# Designing a minibinder for a Pseudoalteromonas solute-binding protein

The target is a solute-binding protein family 3/N-terminal domain-containing protein from Pseudoalteromonas.

Target sequence: MIGVTLKQFKYISLFLLLSLFSNLSASANNLTLSVGEWPPYMGSDLPNNGAIAEIITEAFADIGYQVSFEFYPWARAMEQAQLGRVDGTGLWLKTESRDSEFYFSEPVLEEKHVFFYNKTKKPNLDSFEALKSYSYVGLEDFSYGVDLDNIIRAKQINMYRVSNDEQAFGMLLKNRVSIYPQEMAVGYYLLREHFSEQDMKSIGHIEQPFMRKNSHIILSKSDKNNADILKMFDEALLRMKQSGRYDQLLAKVIKF

Starting binder sequence: MDFRDRVAELVIELARENAGSPLTAFEAFAQIQELAEAVYAEMTPEERDAEDEEEERLSRGRGS

Predicted structure:
Amino acid sequence: MIGVTLKQFKYISLFLLLSLFSNLSASANNLTLSVGEWPPYMGSDLPNNGAIAEIITEAFADIGYQVSFEFYPWARAMEQAQLGRVDGTGLWLKTESRDSEFYFSEPVLEEKHVFFYNKTKKPNLDSFEALKSYSYVGLEDFSYGVDLDNIIRAKQINMYRVSNDEQAFGMLLKNRVSIYPQEMAVGYYLLREHFSEQDMKSIGHIEQPFMRKNSHIILSKSDKNNADILKMFDEALLRMKQSGRYDQLLAKVIKF
Amino acid sequence: MDFRDRVAELVIELARENAGSPLTAFEAFAQIQELAEAVYAEMTPEERDAEDEEEERLSRGRGS
């Protein structure tokens, strides 16, 4: 009598199933994303590559994927993904042209663009006419979104342009200008990197953002499996938000 | 007229309509965004692509 018992067969079948499941979990479920430098959210020299990179990594790990980041100038990061040299890229705003080539995640970051000010002279924005009573600094060759850019284009306000954020915050600290628009976490990161703690503490932001933008990761449509991968990623991201883990990781860079 | 010129003309009108008004700066930003969305929706796909490419080119720090 050939002596494989029903118990032994059951355990062999369970072991093979566990081995197959373990192999699927341990197989090369790797994704490479081309990305740019945007501290504190994303950076090659930052702990865990930055707050948003860490969130992306944890959400992919939750669904059995290991993500790697390749850092490029932003335009080249997009080019790598368009040429199929990497699986996807981030962070990007959604556009029609990108929607034709890529699957989009749910937003991984809501950018909050705020008015920074010197606490010794907090602006009062209780009226649209009050905008004209303040002076503004911005960066050369930068867009501050449809709202602010068109207020400037309509000559309702005037903006002095400088080469970098350090110059802009320097003017703000000296009360040479009243308002500097910047993304909230980016602005406080740059203050911490370039200024004393006393100087950083003298700068605040208007709590209500003047602009919000949703940023996404995107995966190439050349692999149809990427639609399902991003659906699972979005579910993992939602779980992180519901558990408070998303906010915990993001708080590392938005609290100052 | 390009997208930005069209929106800027509507912003001038908004400013005139609300001279001395209690309209807050943030309420004005919301209205400008609604005006811009309406203009954008009236554009052809080619015009929308051109505006999206221009906005991306001018985005702060990305793509440089």

All structures and outcomes here come from computed predictions, not from measurements of binding.

## Glu56 to Tyr

Glu56, in the binder's third helix, packs against target Trp92 and forms a salt bridge with target Arg98. Its replacement by Tyr is predicted to be harmless. The ring keeps the Trp92 contact, and new hydrogen bonds to the backbone of target Trp74 and Ala75 may offset the lost charge pair. The starting design remains the current lead.

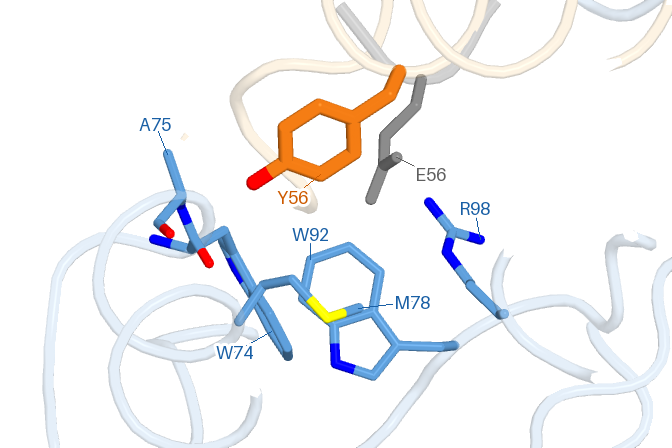
Glu56 to Tyr, with the old side chain gray, the new one orange, and target residues including Trp74, Trp92 and Arg98 blue. In every panel, a dashed line is a polar contact in that particular model; the discussion ignores those that don't recur across predictions.

## Leu23 to Val and Leu58 to Ile

The binder's loop residue Leu23 makes a backbone hydrogen bond with target Phe128. Leu58, in helix 3, makes one with target Ser143 and also packs against it. With both replaced, the modelled interaction is about as strong as before. Val23 keeps its bond, which needs no particular side chain, while Ile58 retains only the packing. Neither is kept.

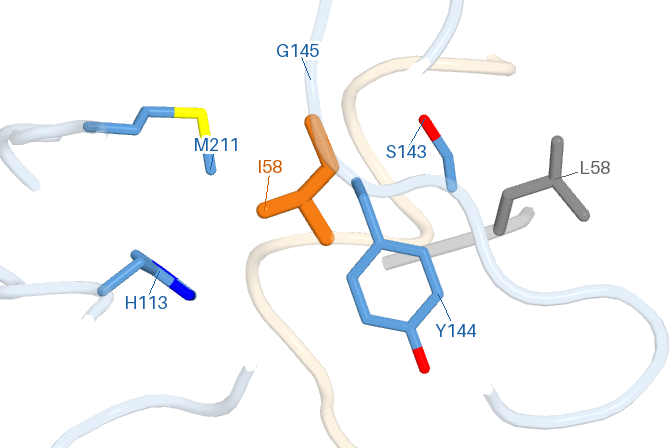
Leu58 to Ile near target Ser143, with the old binder laid onto the new pose.

## Ile12 to Ala

Ile12, in binder helix 1, rests against target Ala154. Trimming it to Ala leaves predicted binding essentially unchanged. Ala12 only grazes target Ala154 and Gln156, suggesting that the larger side chain contributes little. The current lead stands.

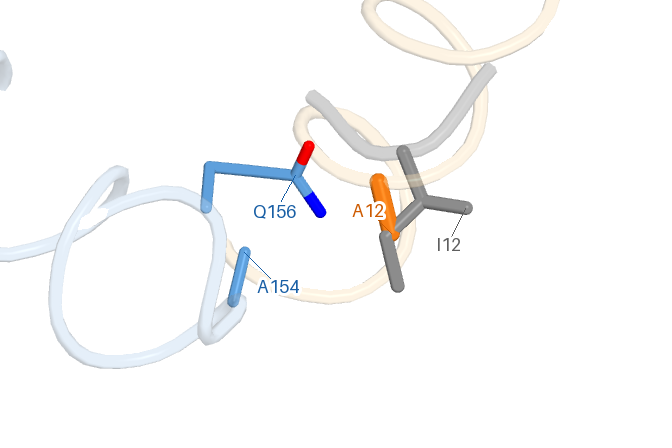
Ile12 to Ala beside target Ala154 and Gln156.

## Phe26 to Arg

Phe26, in binder helix 2, lies against a largely hydrophobic target patch of Phe115, Leu125, Ile206, Gln208 and Phe210. Arg here is predicted neither to stabilize nor to destabilize the complex. It packs only against Gln208, so the contacts do not explain this tolerance. Phe26 stays.

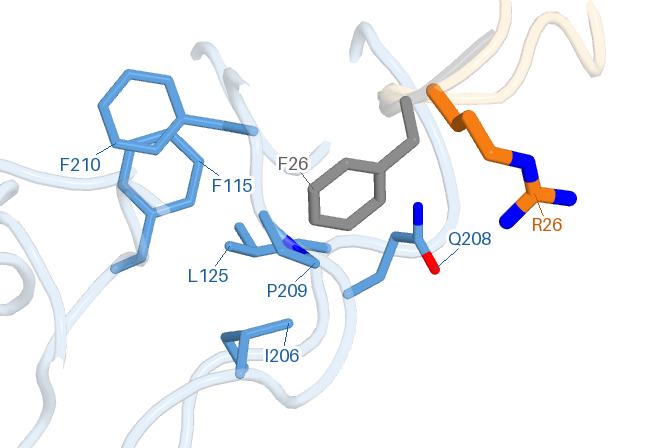
Phe26 to Arg among target Phe115, Leu125, Gln208 and Phe210.

## Phe26 to Tyr

Tyr adds a hydroxyl to the binder ring that occupies this same patch. The design is expected to bind about as well as the current lead. Tyr26 packs against target Gln208 and Phe210 and hydrogen bonds to the Gln208 backbone. Both replacements suggest that Phe26 matters less than its broad contact implies, and neither is carried forward.

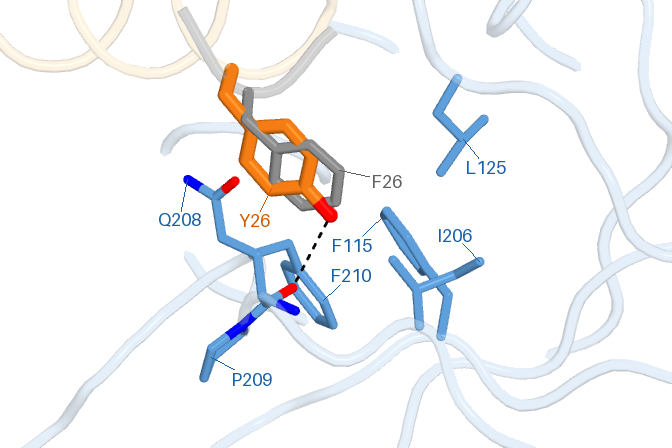
Phe26 to Tyr near target Gln208 and Phe210.

## Ala15 to Met

Ala15, in binder helix 1, touches target Phe128. Lengthening it to Met has no clear effect on predicted binding. Met15 also reaches target Lys132 and Gln156, but binder Val11 loses contact with target Asn150, possibly cancelling any gain. Ala15 is retained.

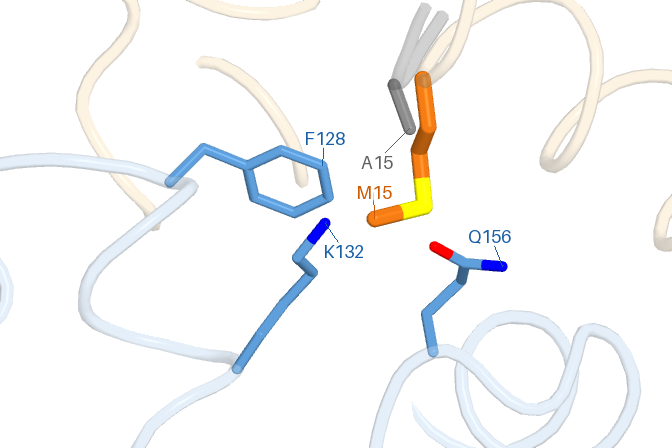
Ala15 to Met beside target Phe128, Lys132 and Gln156.

## Asp2 to Glu and Ile12 to Val

Asp2, at the binder's N-terminus, brushes target Arg153, while Ile12 packs against target Ala154. Together, these replacements are predicted to be harmless. Glu2 finds no steady partner and Val12 preserves the Ala154 contact, so little changes at the interface. The current lead stays.

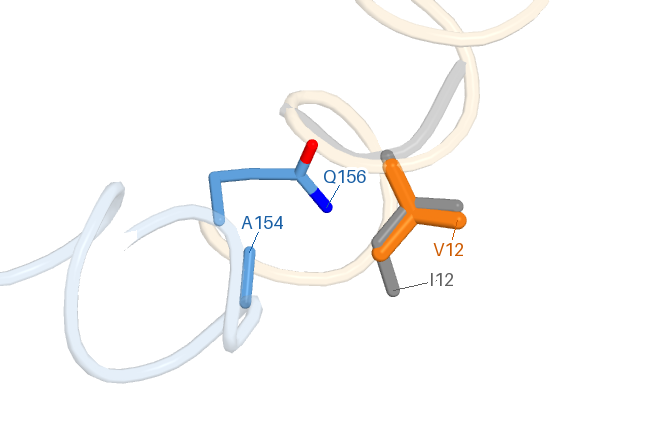
Ile12 to Val near target Ala154 and Gln156.

## Ile12 to Glu and Thr24 to Ser

This design puts a charge at binder position 12, opposite target Ala154, and shortens Thr24, a loop residue packed against target Asp126. The modelled interaction holds steady. Glu12 still meets Ala154, while Ser24 only skims the target loop around Asp126. Position 12 appears indifferent to both size and charge. Neither replacement is adopted.

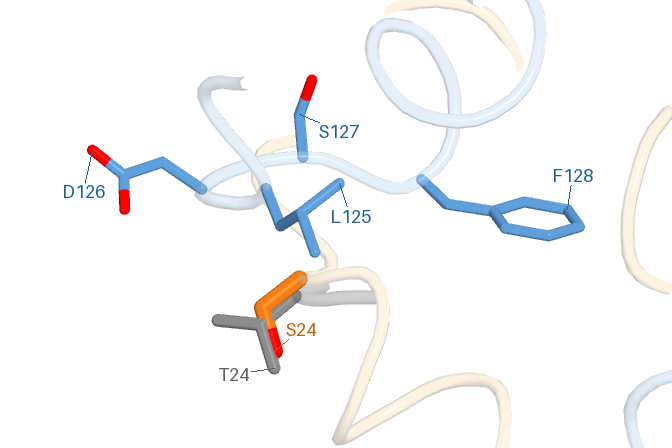
Thr24 to Ser beside target Leu125, Asp126, Ser127 and Phe128.

## Leu58 to Tyr

Binder Leu58 meets target Ser143 through packing and a backbone hydrogen bond. Tyr is predicted to leave binding much as it is. It packs against target Phe142 as well as Ser143, but the hydrogen bond disappears, perhaps making an even trade. Leu58 remains.

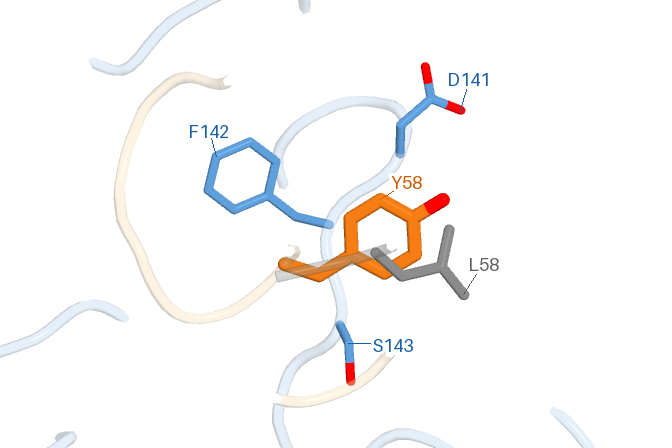
Leu58 to Tyr near target Phe142 and Ser143.

## Glu55 to Asp

Glu55, in binder helix 3, hydrogen bonds to target Ser143 and pairs with target Lys213, but also lies near the like-charged target Asp149. Shortening it to Asp is predicted to stabilize the complex. Asp55 keeps both favorable contacts and, in this model, avoids Asp149. Binder Asp49 and Glu53 also gain contacts with target Ser97. The shorter acid may ease repulsion or let the helix settle more closely. This design becomes the current lead.

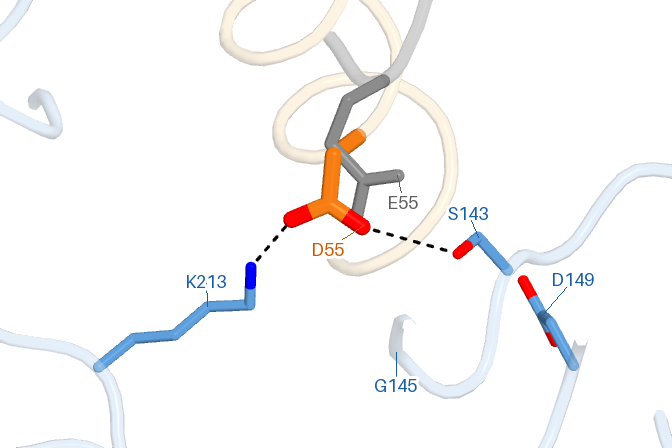
Glu55 to Asp among target Ser143, Asp149 and Lys213.

## Gly61 to Ser

Gly61, in the binder's C-terminal loop, makes glancing contact with target Phe142. With Ser, the modelled interaction gets weaker. Ser61 itself hardly engages the target, while binder Arg60 loses its packing on target Leu93 and binder Arg62 loses its hydrogen bond to the target Leu91 backbone. Glycine's flexibility may help position these flanking arginines, and it stays.

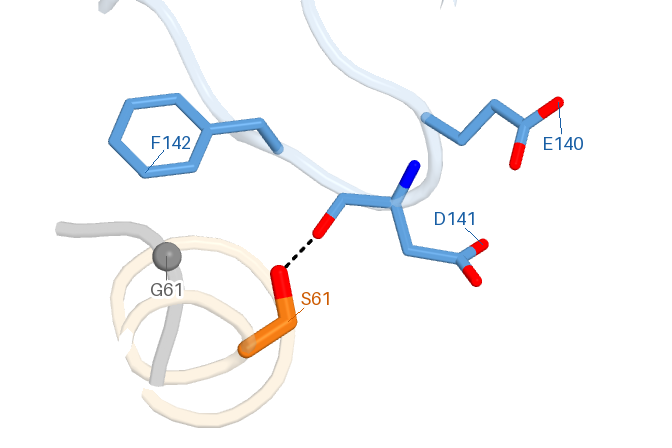
Gly61 to Ser beside target Asp141 and Phe142.

## Val7 to Thr and Pro45 to Ser

Val7, in binder helix 1, packs against target Asn150. Pro45, at the start of helix 3, lightly touches target Glu96. The pair of replacements is predicted to be neutral. Both contacts persist, probably because the new side chains are close in size to the old. The current lead is unchanged.

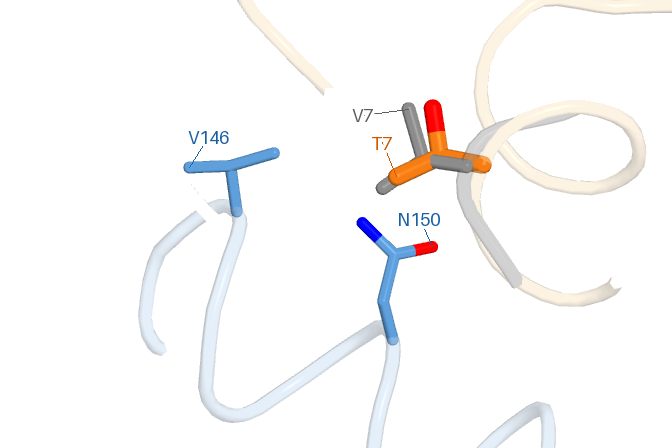
Val7 to Thr near target Val146 and Asn150.

## Pro45 to Tyr

Here binder Pro45, with its faint contact to target Glu96, gives way to an aromatic ring. The result is expected to be a much weaker binder, and the model cannot place it reliably on the target. Since Ser was tolerated, bulk is a likelier cause than the loss of proline, though no contacts are available to confirm this. Pro45 is kept.

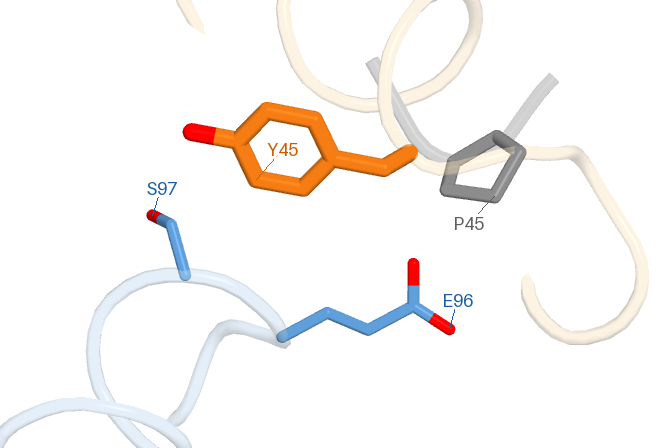
Pro45 to Tyr near target Glu96 and Ser97, with the variant laid onto the earlier design's pose.

## Phe3 to Tyr and Glu54 to Arg

Phe3, in binder helix 1, packs against target Val146, whereas Glu54, in helix 3, has no lasting target contact. Replacing both is predicted to boost binding greatly. The contacts do not explain why: Tyr3 only brushes Val146, and Arg54 still has no steady partner. Reducing the negative charge of the very acidic third helix might help, but neither replacement can be credited alone. Both enter the current lead.

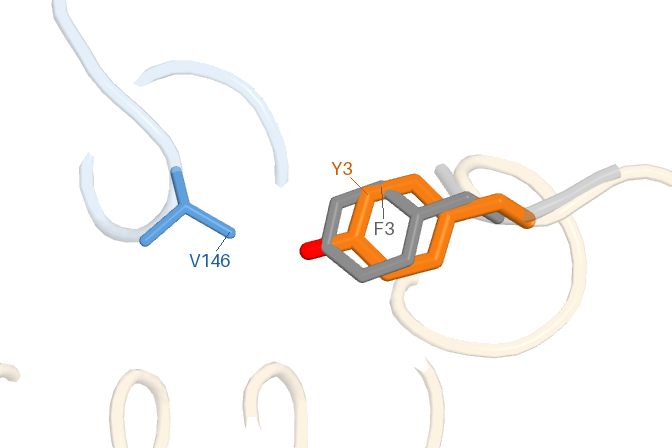
Phe3 to Tyr beside target Val146.

## Ser59 to Asp

Ser59, in binder helix 3, sits in light contact with target His113, Phe142, Ser143 and Lys213. Asp is predicted to destabilize the complex severely. It forms a salt bridge with Lys213, but binder Asp55 loses its own bridge to that lysine. The two acids, a helical turn apart, probably compete for one partner and repel each other. Ser59 stays.

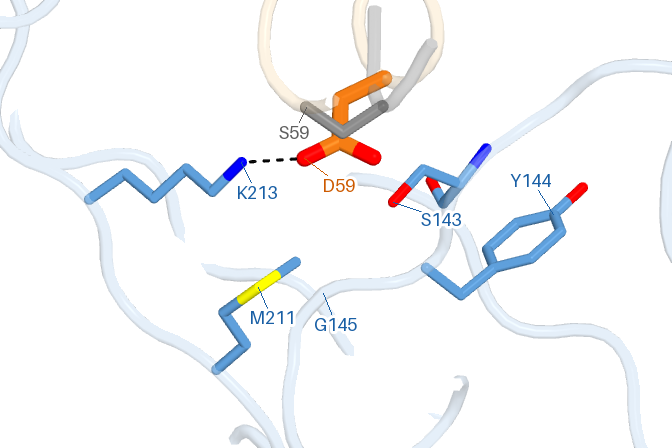
Ser59 to Asp near target Ser143 and Lys213.

## Val7 to Ile

Ile adds one carbon to binder Val7, which rests on target Asn150. This replacement is predicted to be helpful. Ile7 keeps the same partner, while farther away binder Glu53 gains hydrogen bonds to target Thr95 and Ser97, although binder Arg48 loses a salt bridge with target Glu96. As the valine-sized Thr brought no gain in its paired design, a fuller side chain may seat the binder better. This design becomes the current lead.

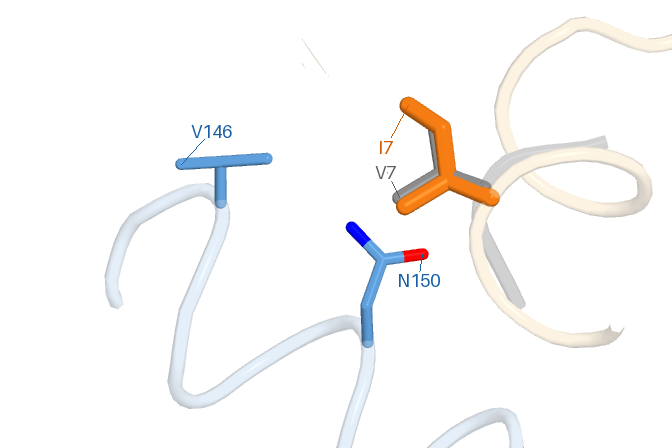
Val7 to Ile near target Val146 and Asn150.

## Glu53 to Asp

Glu53, in binder helix 3, hydrogen bonds to target Thr95 and Ser97, forms a salt bridge with target Arg98, and packs against Thr95 and Arg98. Asp is predicted to diminish binding. Only the salt bridge survives, suggesting that this position needs glutamate's reach as well as its charge. Glu53 is retained.

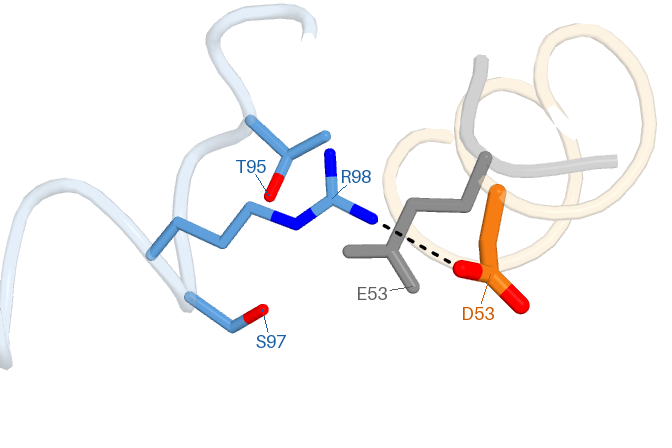
Glu53 to Asp beside target Thr95, Ser97 and Arg98.

## The resulting design

The best design carries Phe3 to Tyr, Val7 to Ile, Glu54 to Arg and Glu55 to Asp. It is expected to be a much stronger binder than the start, and its interface is modelled with confidence.

Final binder sequence: MDYRDRIAELVIELARENAGSPLTAFEAFAQIQELAEAVYAEMTPEERDAEDERDERLSRGRGS

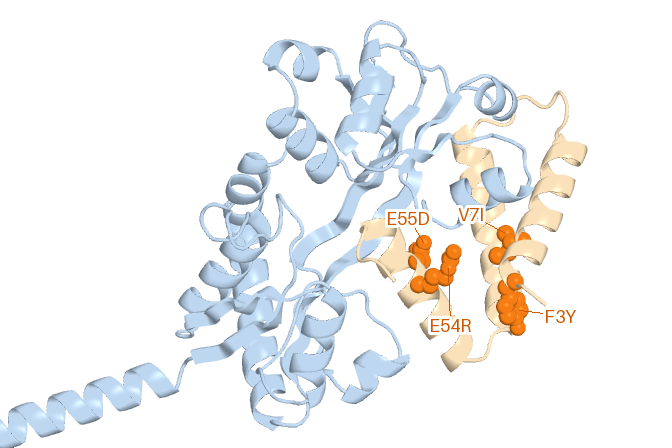
The final complex, with the target pale blue, the binder pale orange, and side chains that differ from the start as orange spheres.

## What the target wants from a binder

The modelled interface has a hydrophobic half and a polar half. In the first, binder Ile7, Ala8, Val11 and Ile32 cover the target helix from Asn150 to Ala154, while binder Phe29 meets target Phe115, Leu131 and Phe210. The predictions favor Ile over Val at position 7; the other four were not varied. Binder positions 12, 15 and 26 are forgiving.

In the polar half, the predictions favor acids of the proper length: binder Glu53 for target Thr95, Ser97 and Arg98, and binder Asp55 for target Ser143 and Lys213. Target Asp149 is again near Asp55 in the final model, so relief of repulsion is an uncertain explanation for that preference. Binder Arg60 pairs with target Glu111 and Arg62 packs against target Trp74, with Gly preferred to Ser between them. Binder Tyr3 and Arg54 are favored as a pair.

The predictions argue against a bulky ring at binder position 45, a shortened acid at 53 and a competing acid at 59, where even a new salt bridge accompanies much weaker modelled binding.